The target is a bacterial protein, pilus formation protein N-terminal domain-containing protein.

Target sequence: MNFLLMLGLILSPVGLSKSAKTYLMDEKTMALVRVGTGHSTVLSFPSKPQKVVLGNKGLFGVEYIENDLAITSLKGSSRSNLFVYLEKERFGFDLVGEAGSGDEIIFVKRKVGPHEAKH

Starting nanobody, numbered sequentially along its chain: QVQLVESGGGLVQAGGSLRLSCTASGYGASLAAMAWYRQAPGKERELVAAIYRRGLTKYADSVKGRFTISRDNTKNTVSLQMDSLKPEDTAVYYCNASAIDEDTGLPLDFWGQGTQVTVSS

A model of the two together, with the target as the first chain:
């Protein structure tokens, strides 16, 4: 399995104590998402999710507002996959429940060539 | 099916305050993120504030510092405290409950009837 972690630009809102991450992804990427027990992690997509497929609904909860999904760890020390379908593409994630706070917000951006910017 | 019952709109002078309230009931209500949207005449509906079940919040830039969203999970009630109101806040405000259907993975949205907020100068 090709696992690609990209250090993205961190665009932090004023007043937040935790940092945001940016993931550059394509359909071949499975990105790691760490969700702290008792915490939530937000995945922010470039457009509204059309369908969400969660591998283990007993271990993680998923809520959405606009383009954001909030992932909540329901049980400690847990793993699941998650697939999020947008209109033209799918993004895949490996969810890991862990002690501590986990990730706070991850901006998901499509890995694209220069020609996509013309449309 | 989720039902939303709104209250608290009205007419207020600029600089004043209002508190909107919305109660969600029905199957799945305790699993939904809740939000307030607003729509002014001739404008697109916009998110004003949202709150997840665990209390994480999101605000439109135009209302940060003036509006406060809160929720009581035991009663499935979301409130929007609106302070320092401006004429630009005049709109119909809609309560929203948003969820992912666990069986299909599809997003679901439920809406209240809307309540008018009018801020006079």
């Amino acid at each position: 399995m090709n696992f690609l972690l990209m250090l993205g630009l961190i665009l932090s809102p004023v007043g937040l104590s935790k940092s945001a991450k940016t993931y550059l992804m394509d359909e071949k990427t499975m990105a790691l998402v760490r969700v702290g027990t008792g915490h939530s992690t937000v995945l922010s997509f470039p457009s509204k999710p059309q369908k969400v497929v969660l591998g283990n609904k007993g271990l993680f909860g998923v809520e959405y507002i606009e383009n954001d999904l909030a992932i909540t760890s329901l049980k400690g020390s847990s793993r699941s996959n998650l697939f999020v379908y947008l209109e033209k593409e799918r993004f895949g994630f490996d969810l890991v429940g862990e002690a501590g706070s986990g990730d706070e917000i991850i901006f998901v951006k499509r890995k694209v060539g220069p020609h996509e910017a013309k449309h | 099916q989720v039902q939303l019952v709104e209250s608290g709109g009205g007419l207020v002078q600029a600089g004043g305050s209002l508190r909107l309230s919305c109660t969600a009931s029905g199957y799945g209500a305790s699993l939904a993120a809740m939000a307030w949207y607003r729509q002014a005449p001739g404008k697109e509906r916009e998110l004003v504030a949202a709150i997840y079940r665990r209390g994480l919040t999101k605000y439109a830039d135009s209302v940060k510092g003036r509006f406060t969203i809160s929720r009581d999970n035991t009663k499935n009630t979301v409130s929007l405290q609106m302070d320092s109101l401006k004429p630009e806040d005049t709109a119909v405000y809609y309560c929203n409950a948003s969820a992912i259907d666990e069986d299909t993975g599809l997003p679901l949205d439920f809406w209240g009837q809307g309540t008018q907020v009018t801020v006079s100068s």

All structures and effects on binding described here are computed predictions, not laboratory measurements.

What happens when the starting nanobody takes A99G+D103W+D109L in CDR3?

It ranks far lower. The binder's D109 forms a salt bridge with target K48 and a hydrogen bond to target Y64, and a leucine side chain can make neither. Binder A99 and D103 only graze the target. The variant has no reliable predicted placement, so lost polar contacts, a looser backbone at 99 and bulk at 103 all remain possible causes.

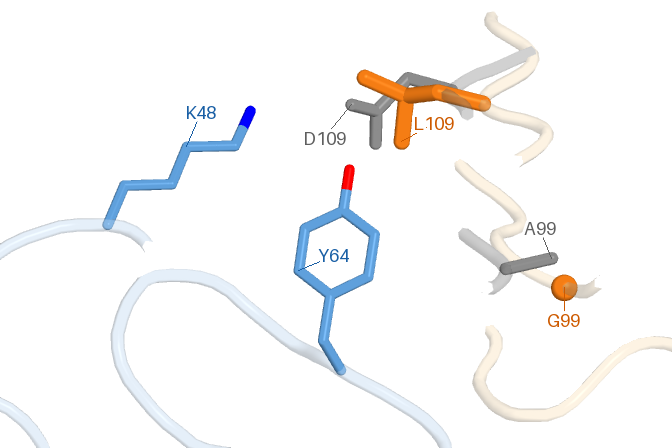
D109L and A99G overlaid on the earlier pose near target K48 and Y64, with old side chains gray, new ones orange and target residues blue. Here and below, any dashes link polar atoms that lie close in one sampled model; only those that persist from model to model count as bonds in the text.

How does A35S+A50P+S98L fare, with a substitution in each CDR?

This also ranks far below the start. Originally, binder A50 rests against target I65, binder A35 brushes the same residue, and binder S98 meets target Y64. The variant finds no convincing pose. Proline could distort the backbone or leucine could crowd the interface, but this round cannot separate the substitutions.

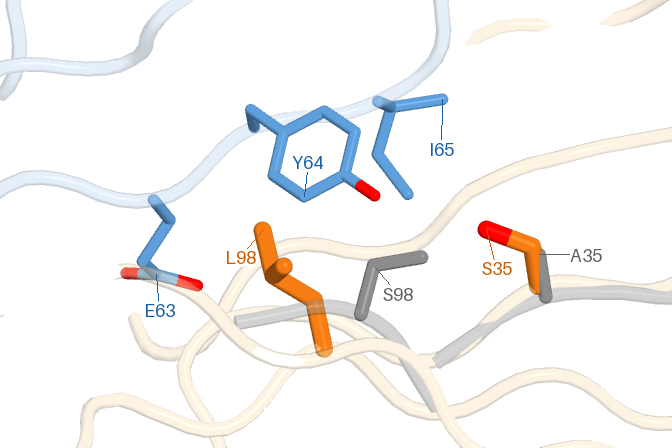
S98L and A35S superimposed on the earlier pose, beside target E63, Y64 and I65.

What does S98L do alone?

The design again ranks far lower, so this substitution is damaging by itself. The small serine lies against target Y64, whereas the leucine version cannot be placed with confidence. There may be too little room for a larger, nonpolar side chain.

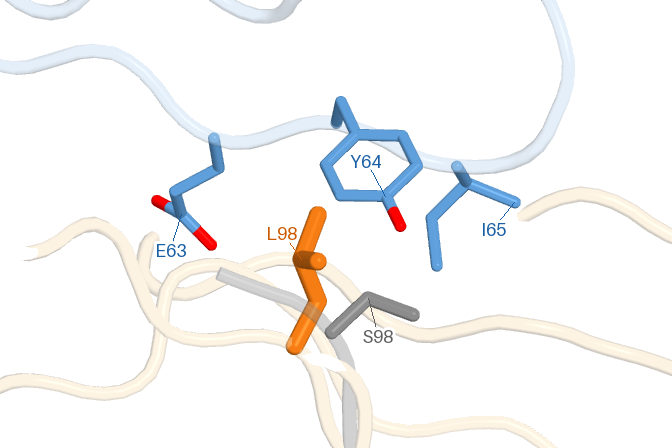
S98L overlaid on the earlier pose, with target E63, Y64 and I65.

What about Y52I in CDR2?

It ranks about level with the start and is not kept. The binder's tyrosine spreads across target E63, Y64, I65 and A70. Isoleucine holds all of these but Y64, while binder P107 gains a contact with target K48. A hydrophobic side chain without a ring seems enough for this patch.

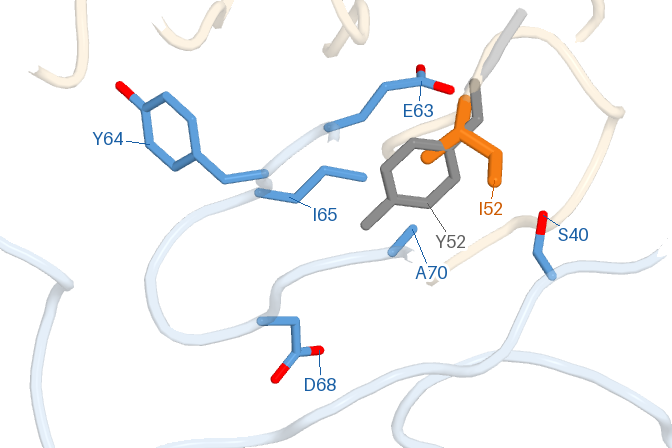
Y52I among target E63, Y64, I65 and A70.

How does S98V compare with the start?

It ranks far lower. Serine's contact with target Y64 gives way to an uncertain placement of the whole binder. Valine is smaller than leucine, but it branches close to the backbone and also lacks a hydroxyl, so this position may need smallness, polarity or both.

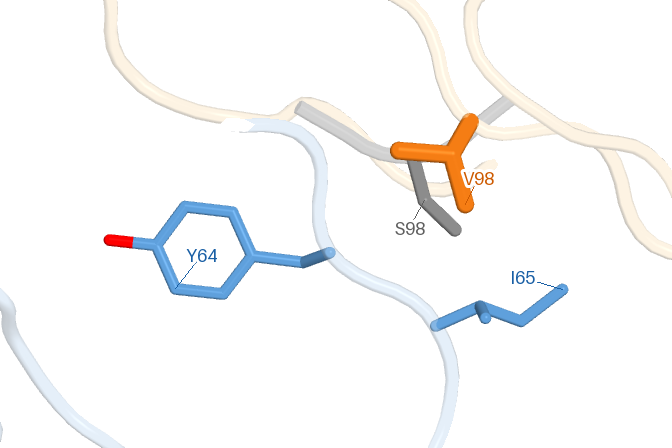
S98V next to target Y64 and I65.

What comes of L31G+I100L+P107R, spanning CDR1 and CDR3?

The ranking is essentially unchanged, and the start remains the best design so far. Binder R107 keeps proline's contacts with target Q50 and Y64 and adds hydrogen bonds to the target backbone at P49, Q50 and E66. However, it brings positive charge near target K48, and binder D109 loses its bonds to target K48 and Y64. I100L gives up target V52, and L31G removes a faint touch on target E63. The gains and losses plausibly cancel.

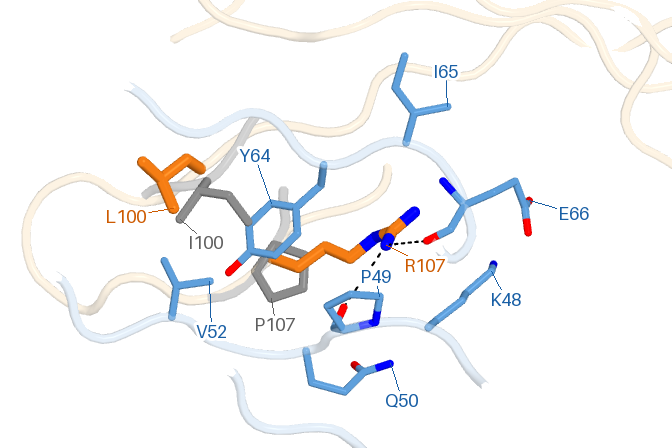
P107R and I100L with target residues including K48, Q50, V52, Y64 and E66.

Where does Y52S+S98R+A99Y land?

It lands far lower in the ranking, with no dependable pose. Y52S removes the ring covering the patch around target I65, while S98R and A99Y put large side chains where small ones sit by target Y64. Lost packing and new crowding could both contribute.

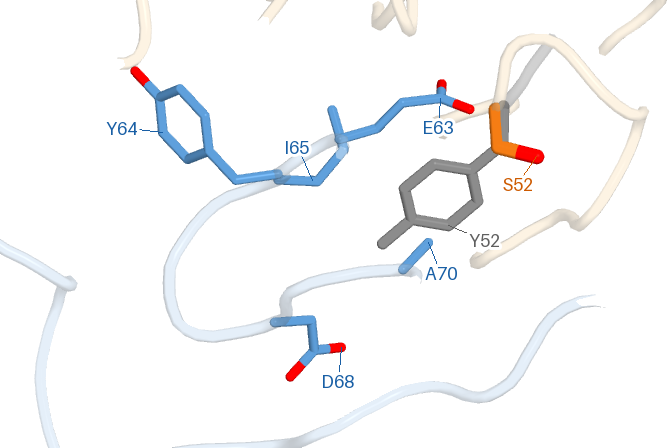
Y52S set onto the earlier pose, near target E63, Y64, I65, D68 and A70.

What is the effect of L56Y in CDR2?

The variant ranks lower than the start. Binder L56 only skims target V42, yet with tyrosine there the pose becomes uncertain. So slight an original contact does not explain the drop.

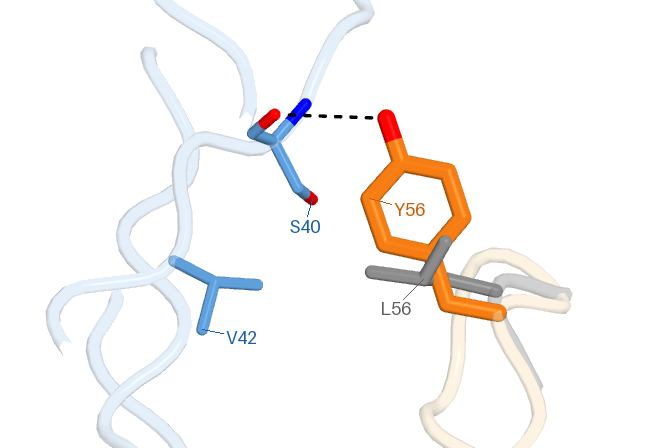
L56Y beside target S40 and V42.

How does the design respond to G105K in CDR3?

It ranks far lower. The backbone of binder G105 hydrogen-bonds to the backbone of target V52, and the lysine variant has no trustworthy placement. Glycine allows turns and close approaches that other residues resist, which this pairing may require. Positive charge near target K51 and K57 could add to the cost.

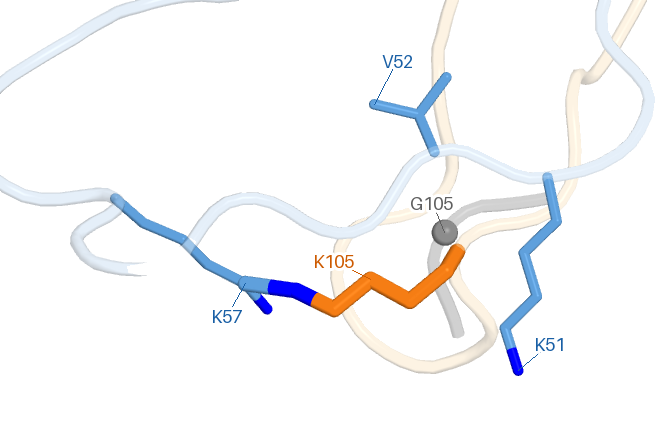
G105K with target K51, V52 and K57.

And what does L56P do?

Proline ranks lower, so the starting design stays. The light touch on target V42 is replaced by contact with target S40, which hardly accounts for the result. Since tyrosine also does worse here, leucine may help shape CDR2.

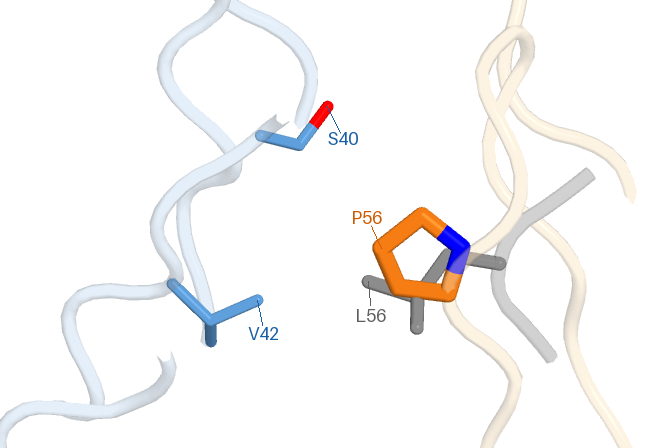
L56P near target S40 and V42.

What follows from Y52F+D109Q?

The pair ranks higher and becomes the best design so far. Binder F52 covers target E63, Y64, I65 and A70, just as tyrosine does. Binder Q109 gives up the salt bridge to target K48 and the hydrogen bond to target Y64, so those bonds are dispensable here. Burying fewer hydroxyl or charged groups might help, but the contacts show no clear gain, and neither substitution can be credited alone.

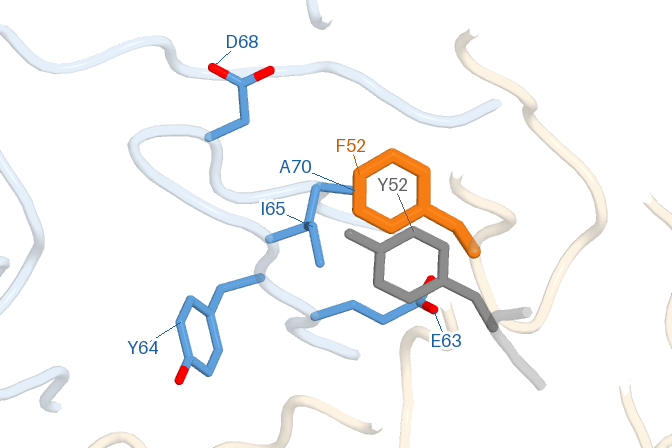
Y52F against target E63, Y64, I65, D68 and A70.

Built on that design, how does K58I+S98F+P107V do?

It ranks far lower and is dropped. Binder K58 touches target I10 and forms a salt bridge with target D68, a bond isoleucine cannot make. P107V alters a residue lying against target Q50 and Y64. No clear pose emerges, and although S98F fits the pattern of trouble with larger residues there, its share is unknown.

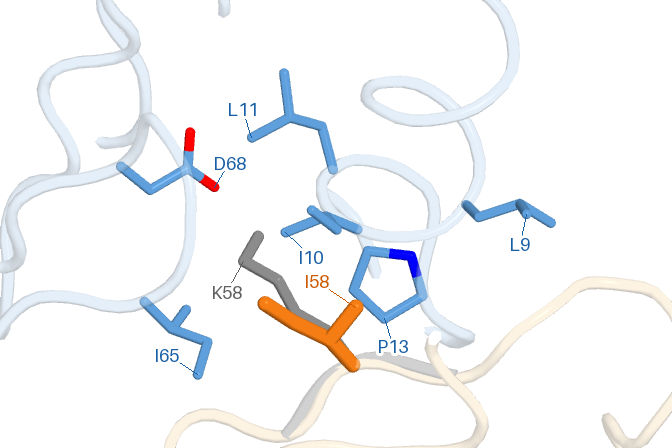
K58I overlaid on the earlier pose, with target residues including I10, I65 and D68.

What does Y59W+E102S+L108F bring?

This combination ranks higher, and all three substitutions are carried forward. Binder position 59 has no lasting target contact before or after. In CDR3, positions 102 and 108 keep their backbone hydrogen bonds to target K57 and Y64, respectively. Binder I100 now also reaches target V62, suggesting a subtle resettling of the loop, though the substitution responsible is unclear.

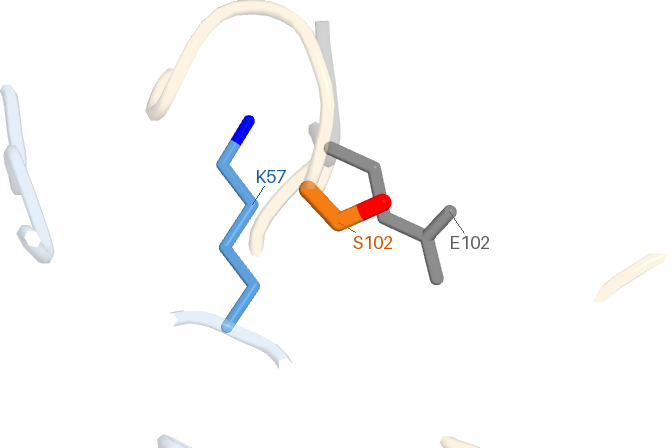
E102S beside target K57.

What happens with P107A in CDR3?

It ranks higher and joins the best design so far. Alanine keeps proline's contacts with target Q50 and Y64 and adds a hydrogen bond between its own backbone and that of Q50. Proline has no backbone NH to donate, so freeing that group is a likely reason. Arginine makes the same bond in an earlier round, where its charge or the accompanying substitutions may offset the benefit.

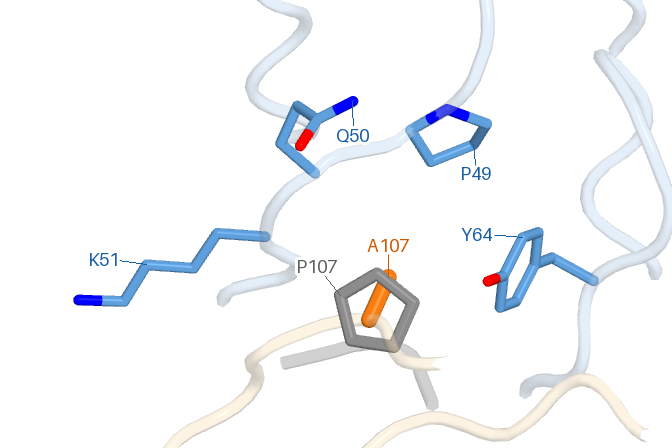
P107A with target P49, Q50, K51 and Y64.

How does A50F+F108L turn out?

The pair ranks far lower. Beforehand, binder A50 sits against target I65 and the backbone of binder F108 bonds to target Y64. Afterward, the binder's placement is unresolved. A ring replacing a methyl group at 50 could clash, but this round alone cannot assign the loss.

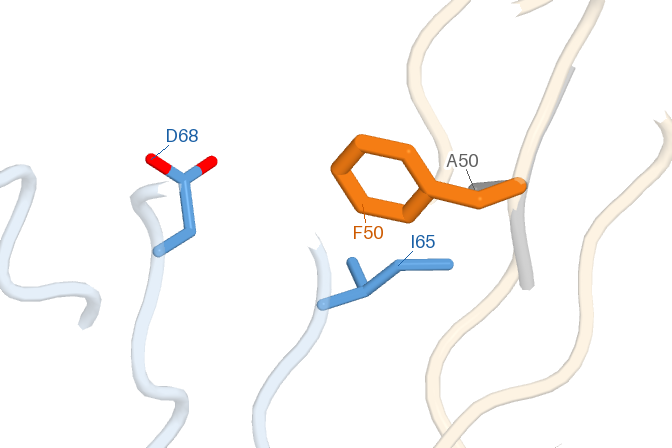
A50F near target I65 and D68.

What does F108L do by itself?

It ranks about the same, and F108 stays. The hydrogen bond to target Y64 survives, as expected for one made by the backbone. This points to A50F in the previous round, and suggests that phenylalanine at 108 is not needed to hold the earlier gain.

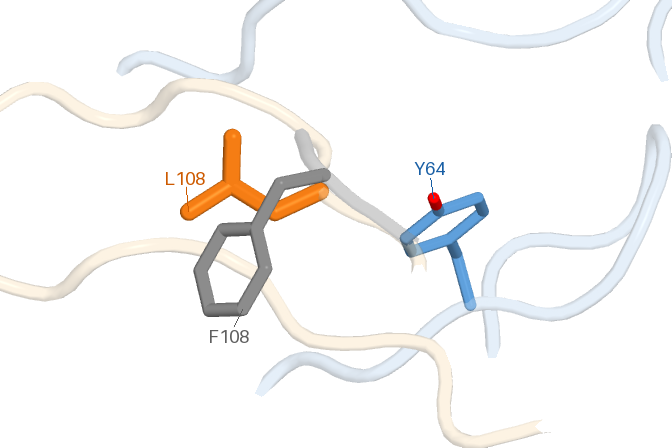
F108L next to target Y64.

Where does F52L+F108K leave the design?

Its rank hardly moves, and neither substitution is adopted. Binder L52 retains target E63 and I65 but loses Y64 and A70, while binder K108 preserves the backbone bond to target Y64. Elsewhere, binder A33 and K58 lose packing against target I65 and D68, respectively. A new salt bridge from binder R54 to target E63 may compensate.

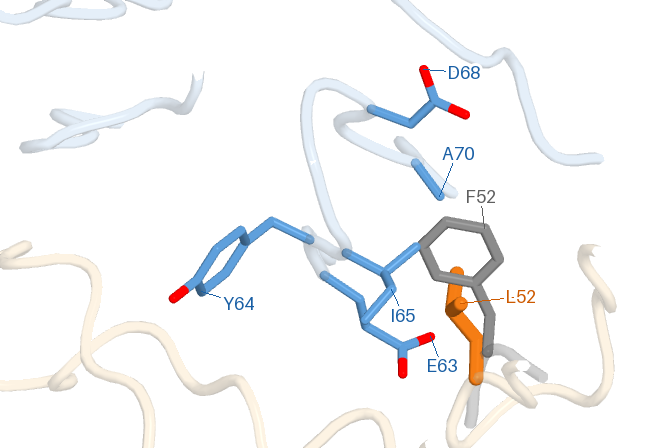
F52L among target E63, Y64, I65, D68 and A70.

What is the result of A32G+A50F+G105A?

The variant ranks far lower, without a credible pose. Binder A32 has no stable target contact, but A50F adds bulk by target I65, and G105A adds a methyl group where the binder's backbone pairs with target V52. Their separate effects cannot be read from this round.

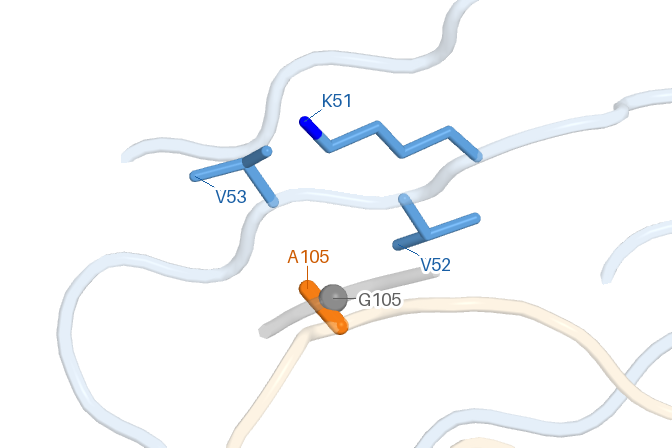
G105A alongside target K51, V52 and V53.

How does A50F fare alone?

It ranks far lower, enough to account for the drop in both combinations containing it. Alanine fits against target I65, whereas phenylalanine leaves the binder with no well-defined placement. The space there probably cannot hold a ring.

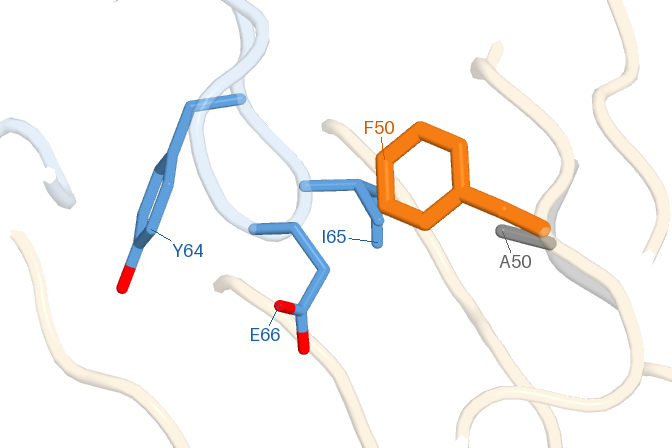
A50F superimposed on the earlier pose, with target Y64, I65 and E66.

Which design is best overall?

It is the one carrying Y52F+Y59W+E102S+P107A+L108F+D109Q. It ranks far higher than the start, and its interface is predicted with moderate confidence.

Final sequence: QVQLVESGGGLVQAGGSLRLSCTASGYGASLAAMAWYRQAPGKERELVAAIFRRGLTKWADSVKGRFTISRDNTKNTVSLQMDSLKPEDTAVYYCNASAIDSDTGLAFQFWGQGTQVTVSS

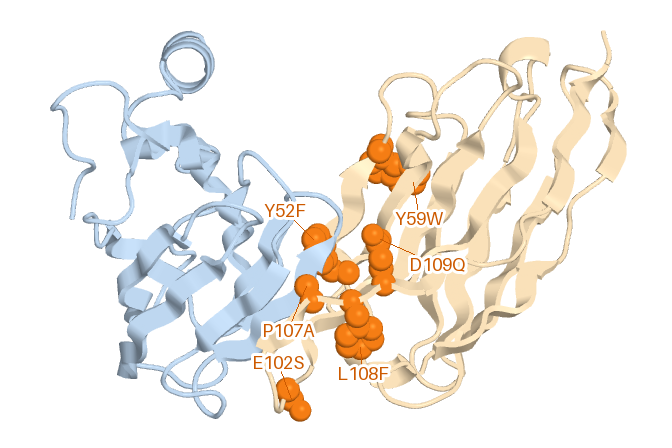
The whole final complex, with the target pale blue, the binder pale orange and side chains that differ from the start as orange spheres.

What does this target want from a binder?

The predictions favor a close fit around the target strand that carries E63, Y64 and I65. On the binder, that means small residues at A50 and S98 and a hydrophobic side chain at 52, where phenylalanine is retained but a ring appears optional. Binder I100 lies across target V52, V62, E63 and Y64. Binder A33 meets target I65, Y37 hydrogen-bonds to target E66 and K58 pairs with target D68, although none of these four binder positions is tested alone.

The predictions also favor backbone pairing by CDR3, with glycine at 105 facing target V52 and alanine at 107 offering its backbone to target Q50. Binder position 108 bonds through its backbone and tolerates varied side chains, and the salt bridge from 109 can be spared. The changes to avoid, as modelled, are bulk at 50, larger nonpolar residues at 98, lysine at 105, and tyrosine or proline at 56.